Designing a minibinder against a phage gp6-like head-tail connector protein

The target was the phage gp6-like head-tail connector protein from Psychrobacter, possibly a single domain of it.

Target sequence: MITSSITLDQAKSHLRVMHTIDDAYIAGLIPTAHRLIADEIDRELTEDICLTPTGELSESLRHAALLVIGDLYQNREAQQTEQLHMNHALERLLNKYRKMGV

Starting binder sequence: SSSEEDEDSPAGKAKRKEILKIQKRLQKLYYSQPDYQATEEDLAEIEEIMEYYLNLKKFKKRFSYKMAYYLMSGLKDIVERRLAEQAAAQQQ

Predicted starting complex, target first:
């Protein structure tokens, strides 16, 4: 999709994970979060609106990806996903990027 | 049987509970055991679960359905990588 703006170490720092046991899982969450965000806003993350002038993901969408990574990591067992709701911070970060604005 | 049935009916909820049990088992196998041998059967099961979520009428409206789908999408990537690694190792 795009060059990731989130490294494994940045994701681990956000999650407050100090060990390496979950490194493969956390690394996989980064592209998963990008796919979810792209679906939510109905855009490719390579579109100019999603990118900084240097071609990196905007800080708002990068922060949204970190929030999604946090939600996925805390709820990595699928049994708990039935109760997940998009939090207000994530919704606000995504709204200006949604297609149609409606 | 189809996603056109009321997915919030008792039968629809029971089906989703079965799906969640399978998801939990697969996630535990692959995320807790880096040397667990991947199989094509596991991959097919993951793909069926992803299709199940895509066909739910409320898939685009319920964040929990999207989260479950994309968790399985991430698991699919892991299983595909392990299958490729296993095939390469067997050729050596």
């Amino acid at each position: 999709m795009i060059t990731s703006s989130i490294t494994l170490d940045q994701a681990k720092s956000h999650l407050r994970v100090m060990h390496t046991i979950d490194d493969a899982y956390i690394a996989g969450l980064i592209p998963t979060a990008h796919r979810l965000i792209a679906d939510e806003i109905d855009r490719e993350l390579t579109e100019d609106i999603c990118l900084t002038p240097t071609g990196e993901l905007s800080e708002s969408l990068r922060h949204a990806a970190l929030l999604v990574i946090g939600d996925l990591y805390q709820n990595r067992e699928a049994q708990q996903t039935e109760q997940l709701h998009m939090n207000h911070a994530l919704e606000r970060l995504l709204n200006k990027y949604r297609k149609m604005g409606v | 049987s189809s996603s056109e049935e009321d997915e919030d009916s008792p039968a629809g909820k029971a089906k989703r509970k079965e799906i969640l049990k399978i998801q939990k088992r697969l996630q535990k196998l692959y995320y807790s055991q880096p040397d667990y041998q991947a199989t094509e059967e596991d991959l097919a099961e993951i793909e069926e679960i992803m299709e199940y979520y895509l066909n739910l009428k409320k898939f685009k409206k319920r964040f929990s359905y999207k989260m479950a789908y994309y968790l399985m999408s991430g698991l699919k990537d892991i299983v595909e990588r392990r299958l490729a690694e296993q095939a390469a190792a067997q050729q050596q």

Every structure and every statement about binding below comes from computational prediction rather than measurement.

Round 1. The change K24A shortened a lysine in the binder's first helix that only grazed the target's Glu77, Ala78 and Gln79. The variant scored about level with the starting design, which remained the parent, the design on which further changes were made. Ala24 just reached target Ala78, and binder Met67 stopped packing against target Asp71. The lysine had probably contributed little, despite the acidic residue nearby.

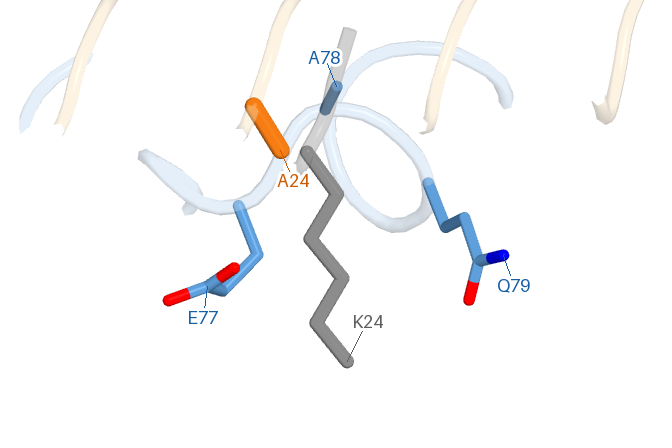
K24A beside target Glu77, Ala78 and Gln79, with the old side chain in gray, the new one in orange and target residues in blue. Only one of the repeated predictions is pictured each time, with dashes for its possible hydrogen bonds; a bond that most other predictions lack is treated as absent in the text.

Round 2. F63Y added a hydroxyl to a ring in the binder's third helix that lay against target Leu36, His85, Met86 and Leu90. The modelled interface improved, and the variant became the parent. Tyr63 kept those neighbors, packed on target Asp71 and Leu84 as well, and formed a hydrogen bond with Asp71. Binder Lys66 also settled against target Leu36 and Asp39, while binder Lys60 gained a salt bridge to Asp39. Tyrosine appeared to suit this largely hydrophobic site because its ring preserved the packing while its hydroxyl supplied a partner for the carboxylate there.

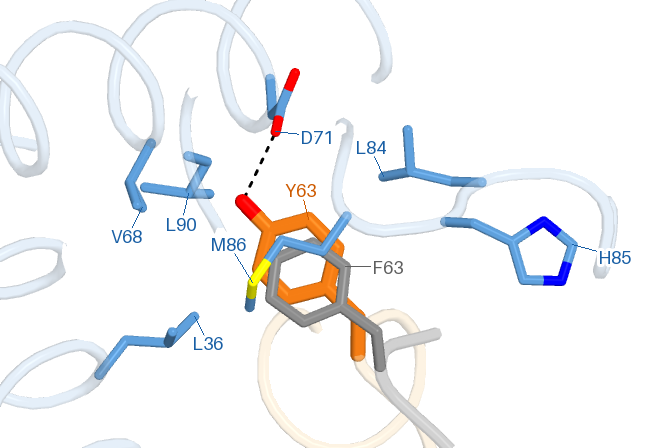
F63Y among target Leu36, Asp71, Leu84, His85, Met86 and Leu90.

Round 3. Binder Tyr70, also in the third helix, rested on target Arg35, Leu36 and Asp39, and Y70E replaced it with an acid. The change was predicted to weaken binding and was dropped. Glu70 formed a salt bridge with Arg35 but retained packing only on Leu36, and binder Lys66 lost its packing on Leu36 and Asp39. The new ion pair probably could not repay the loss of a broad ring surface, especially with the like charge of Asp39 close by.

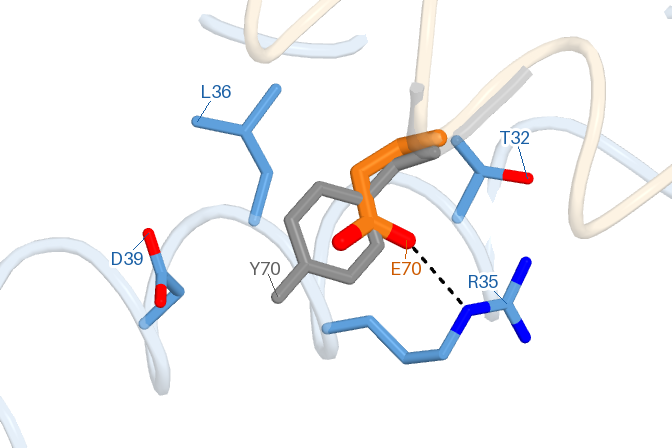
Y70E with target Thr32, Arg35, Leu36 and Asp39.

Round 4. Y65T+G74D altered two third-helix residues at the margin of the interface: Tyr65 brushed target Glu82, and Gly74 brushed target Thr32 and Arg35. The pair scored below the parent and was set aside. Thr65 made no lasting contact, whereas Asp74 formed a salt bridge with Arg35. Packing was lost between binder Lys66 and target Leu36 and Glu40, and between binder Leu71 and target Tyr25. Either change could have been responsible, but an added salt bridge to Arg35 had again failed to bring a net gain.

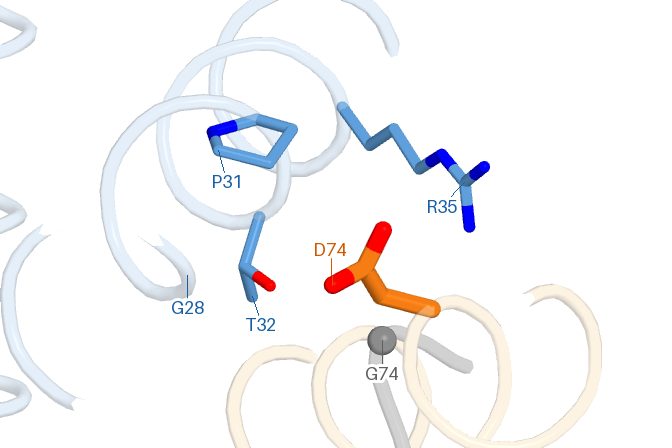
G74D with target Gly28, Pro31, Thr32 and Arg35.

Round 5. G74N, made alone, put a neutral amide in place of the same binder glycine next to target Thr32 and Arg35. This was expected to enhance affinity, and it was carried forward. Asn74 made only light contact with target Gly28, Pro31, Thr32 and Arg35. Binder Leu71 exchanged its packing on target Tyr25 for Thr32, and the salt bridge from binder Lys60 to target Asp39 disappeared. A small polar side chain may have filled spare room between the helices, although these contacts did not clearly explain the gain.

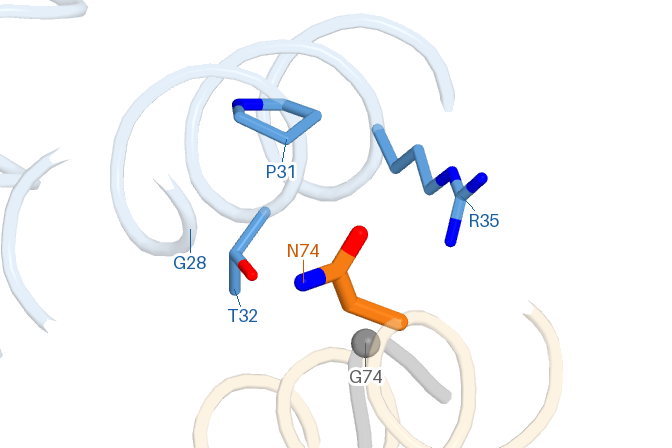
G74N facing target Gly28, Pro31, Thr32 and Arg35.

Round 6. Y63P+L71A replaced binder Tyr63, which was packed among target Leu36, Leu84, His85 and Met86 and hydrogen-bonded to Asp71, together with binder Leu71, which lay on target Thr32 and Leu72. The modelled interface deteriorated severely, and the parent was kept. The variant could not be placed on the target with any confidence. Both changes removed hydrophobic bulk, and proline also lacks the backbone NH needed to donate a hydrogen bond. Their separate shares of the damage could not be determined.

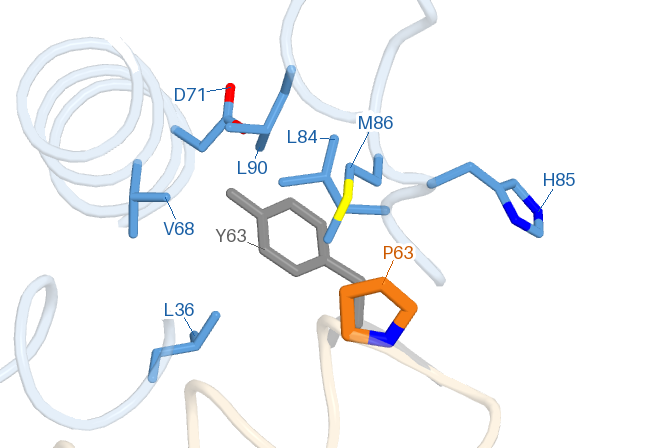
Y63P, with the variant laid onto the parent's pose, near target Leu36, Asp71, Leu84, His85 and Met86.

Round 7. D77N neutralized a third-helix aspartate of the binder that formed a salt bridge with target Arg35. It was predicted to diminish binding and was not retained. Asn77 had no persistent partner, and the binder shifted on the target. Some contacts appeared, including binder Ser64 on target Leu84, but binder Tyr31, Met67 and Tyr70 lost packing on target Ala24, Leu36 and Asp39, respectively. Because asparagine is nearly the same size as aspartate, the charge was most likely what had helped hold this end of the helix in place.

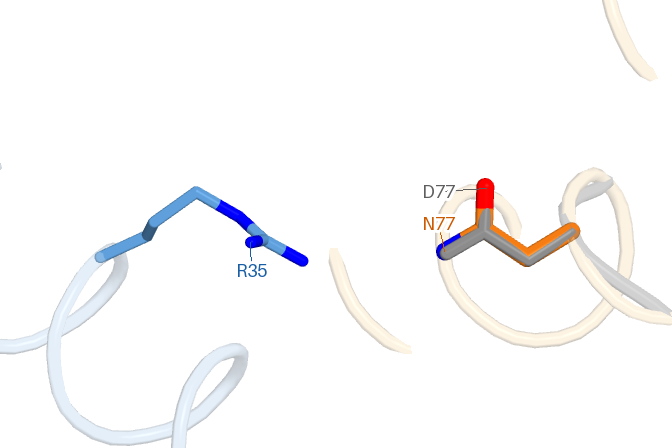
D77N and target Arg35, with the old binder laid onto the new pose.

Round 8. Y70F removed the hydroxyl from the binder ring that covered target Arg35, Leu36 and Asp39. Predicted binding was essentially unchanged, so the parent stayed. Phe70 packed on the same residues. Elsewhere, gains such as a hydrogen bond from binder Asn74 to target Thr32 came with losses such as the packing of binder Leu71 on Thr32. Taken with round 3, this suggested that the ring mattered at position 70 and that the hydroxyl was dispensable.

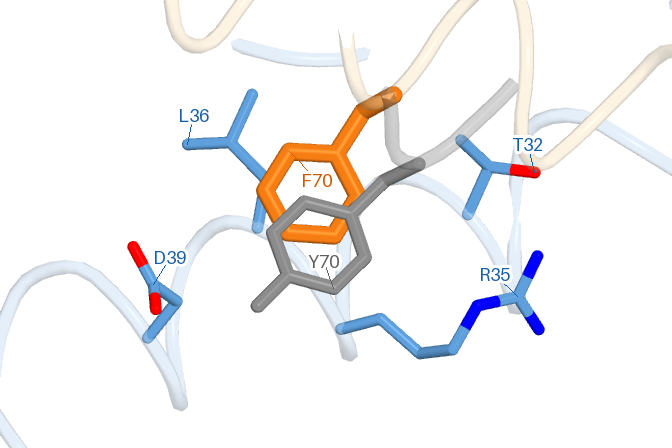
Y70F against target Thr32, Arg35, Leu36 and Asp39.

Round 9. K13R+R62Y+Y70H combined changes in three parts of the binder. Lys13 in the first helix had no regular contact, Arg62 in the loop before the third helix packed on target Gln83, and Tyr70 lay on target Arg35, Leu36 and Asp39. The combination was predicted to boost binding and became the parent. Arg13 made no stable contact in this model, Tyr62 packed on both Gln83 and His85, and His70 kept the old packing while adding a hydrogen bond to Asp39. Binder Asp8 gained a hydrogen bond to Gln83, Lys61 packed on His85, and the backbone of Tyr63 bonded to that of target Leu84. Binder Lys66 lost its salt bridge to Asp39, and Met67 its packing on Leu84. A closer fit to the target loop and a polar ring beside Asp39 were both plausible causes, but no single change could be credited.

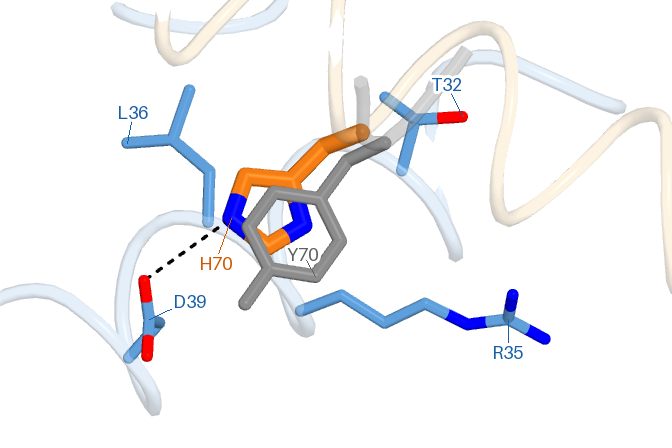
Y70H with target Thr32, Arg35, Leu36 and Asp39.

Round 10. Q23I+L54K changed one residue in the binder's first helix and one in its second, neither in regular contact with the target. The variant scored above the parent and replaced it. The new side chains did not engage the target either, although binder Arg16 now packed on target Glu82 and binder Met67 on target Asn75. Direct contacts at the changed positions offered no explanation, and an effect on the binder's own helix packing was only a possibility.

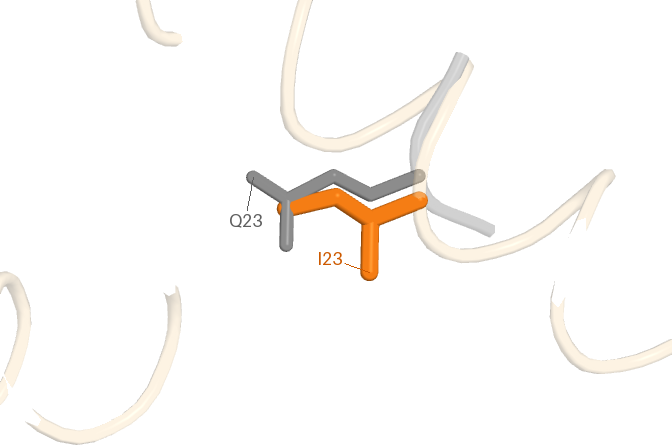
Q23I, with no target residue close enough to be drawn.

Round 11. L20Y+K66Y introduced tyrosines at binder Leu20, a first-helix residue with no lasting contact, and at binder Lys66, which packed on target Glu40 and formed a salt bridge with it. Together they were expected to reduce affinity, and neither was kept. Tyr20 nevertheless packed on target Arg76, Glu77 and Ala78 and hydrogen-bonded to the backbone of Asn75 and Arg76. Tyr66 lay on target Leu36, Asp39, Glu40 and Met86, with hydrogen bonds to both acids. However, the salt bridge was gone, as were the hydrogen bonds from binder Ser64 to the backbone of target Leu84 and from binder Asp8 to target Gln83. The added bulk may have loosened the fit to the target loop, outweighing the new contacts.

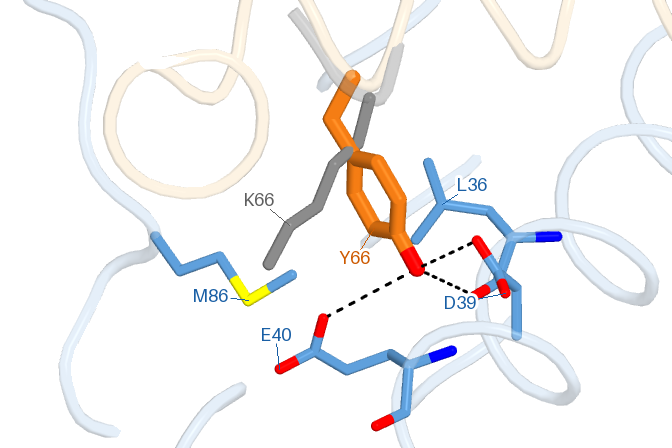
K66Y beside target Leu36, Asp39, Glu40 and Met86.

Round 12. M67Q+H70R+L71F changed the middle of the binder's third helix. Met67 packed on target Asp71, Leu72 and Asn75, His70 covered Arg35 and Leu36 and bonded to Asp39, and Leu71 touched Thr32 and Leu72. The variant scored far below the parent and was discarded. No reliable bound arrangement emerged. Glutamine made a hydrophobic contact polar, arginine placed a positive charge near target Arg35, and phenylalanine demanded more room than leucine, so any or all of them could have disrupted the fit.

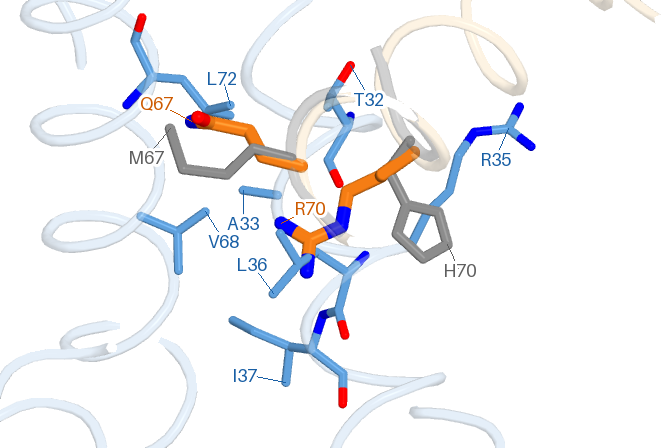
M67Q+H70R, with the variant laid onto the parent's pose, near target Thr32, Arg35, Leu36, Val68 and Leu72.

Round 13. E45Q removed a charge from the binder's second helix, at a residue with no sustained target contact. The modelled interface neither improved nor deteriorated appreciably, and the parent stood. Gln45 likewise stayed clear of the target, which probably explained the indifference.

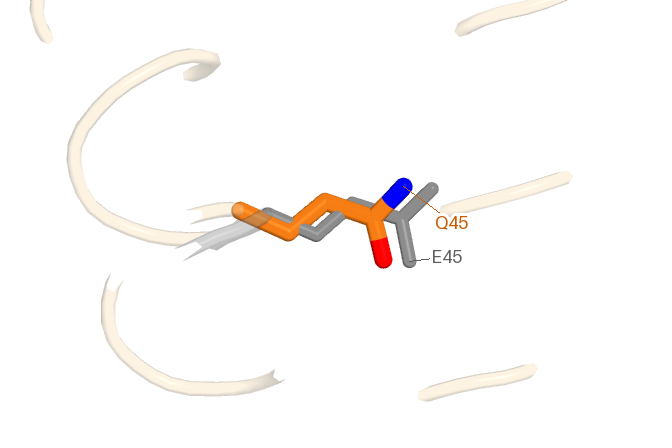
E45Q, with no target residue near enough to be shown.

Round 14. K24N+Q27W+Y63L changed binder Lys24, which had no steady partner, Gln27, which skimmed target Tyr25, and Tyr63, which occupied the site between target Leu36, Asp71 and the loop around His85. Binding was predicted to weaken greatly, and the changes were abandoned. Asn24 grazed target Arg76, and Trp27 packed on target Tyr25, Gly28 and Leu29. Leu63 kept the backbone bond to Leu84 but lost the hydrogen bond to Asp71 and the packing on His85 and Leu90. The shorter, wholly nonpolar leucine was the likeliest cause, although the first-helix changes could not be excluded.

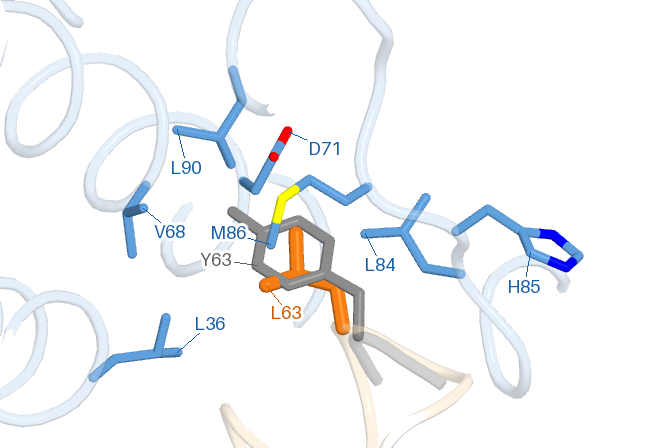
Y63L among target Leu36, Asp71, Leu84, His85, Met86 and Leu90.

Round 15. E4S replaced a glutamate in the binder's N-terminal loop that made no consistent contact with the target. The variant scored much the same as the parent and was not adopted. Ser4 found no partner either, suggesting that this position had little bearing on the interface.

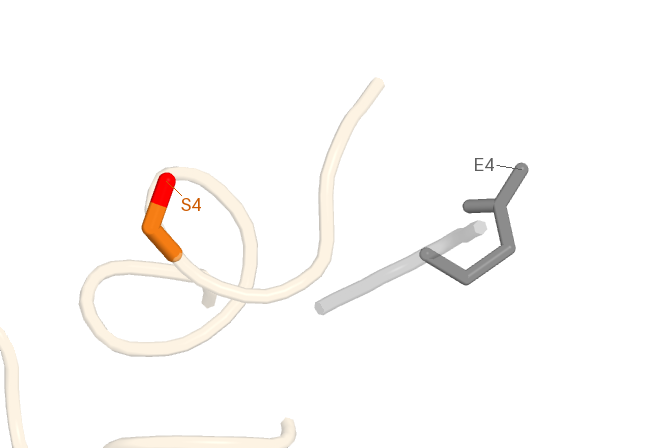
E4S, with the old binder laid onto the new pose and no target residue close enough to be drawn.

Round 16. Y63L+H70Y+N74A acted along the binder's third helix. Tyr63 was bonded to target Asp71 amid its hydrophobic neighbors, His70 was bonded to target Asp39, and Asn74 by now packed on target Pro31 and bonded to the backbone of Gly28. The combination was expected to reduce affinity sharply, leaving the parent in place. Tyr70 reproduced the histidine's contacts, but Ala74 only brushed the target. Leu63 lost all contact with Asp71, His85 and Leu90, while binder Tyr65 lost its hydrogen bond to target Gln83 and binder Met67 its packing on target Asn75. Y63L was common to this large decline and that of round 14, which implicated the loss of Tyr63, though the change was never tested alone.

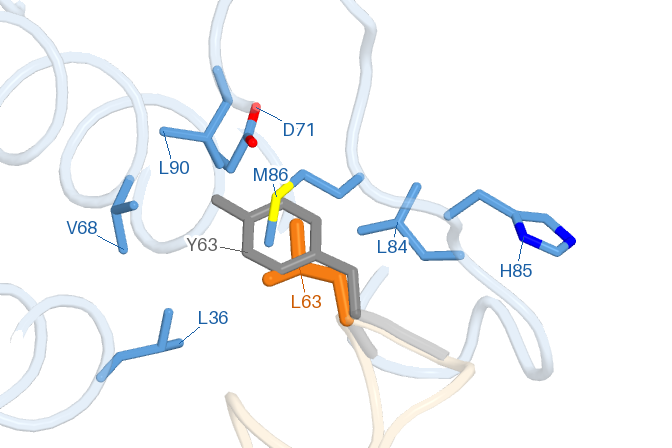
Y63L with target Leu36, Val68, Asp71, Leu84, His85, Met86 and Leu90.

The best design was the one from round 10, carrying K13R+Q23I+L54K+R62Y+F63Y+Y70H+G74N. It scored far above the starting design, and its interface was predicted with confidence.

Final binder sequence: SSSEEDEDSPAGRAKRKEILKIIKRLQKLYYSQPDYQATEEDLAEIEEIMEYYKNLKKFKKYYSYKMAYHLMSNLKDIVERRLAEQAAAQQQ

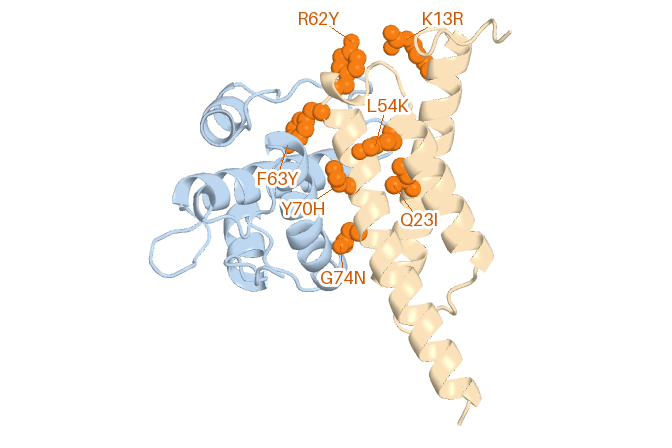
The whole final complex, with the target in pale blue, the binder in pale orange and the side chains that differ from the start as orange spheres.

The predictions favored a binder whose third helix carried most of the interface. At position 63 they preferred tyrosine, with its ring against target Leu36, Leu84, His85, Met86 and Leu90 and its hydroxyl available to Asp71. Position 70 suited a ring over target Arg35, Leu36 and Asp39: tyrosine and phenylalanine were comparable, and histidine appeared in the best design. Neutral asparagine was favored over glycine at 74, and a negative charge at 77 to pair with Arg35. Hydrophobic Met67 and Leu71 against target Leu72, and Lys66 paired with target Glu40, also seemed worth preserving, although they were only ever changed alongside other residues.

The favored design also held the target loop from Glu82 to His85. Binder Arg13 and Arg16 formed salt bridges with Glu82 in the final model, Asp8, Arg13 and Tyr65 hydrogen-bonded to Gln83, Lys61 and Tyr62 packed on His85, and Tyr63 and Ser64 bonded to the backbone of Leu84. The predictions argued against leucine or proline at 63, against trading the ring at 70 for an acid, and against neutralizing Asp77. They also gave reason to avoid new salt bridges or bulky side chains that came at the expense of existing packing and the hydrogen bonds to this loop.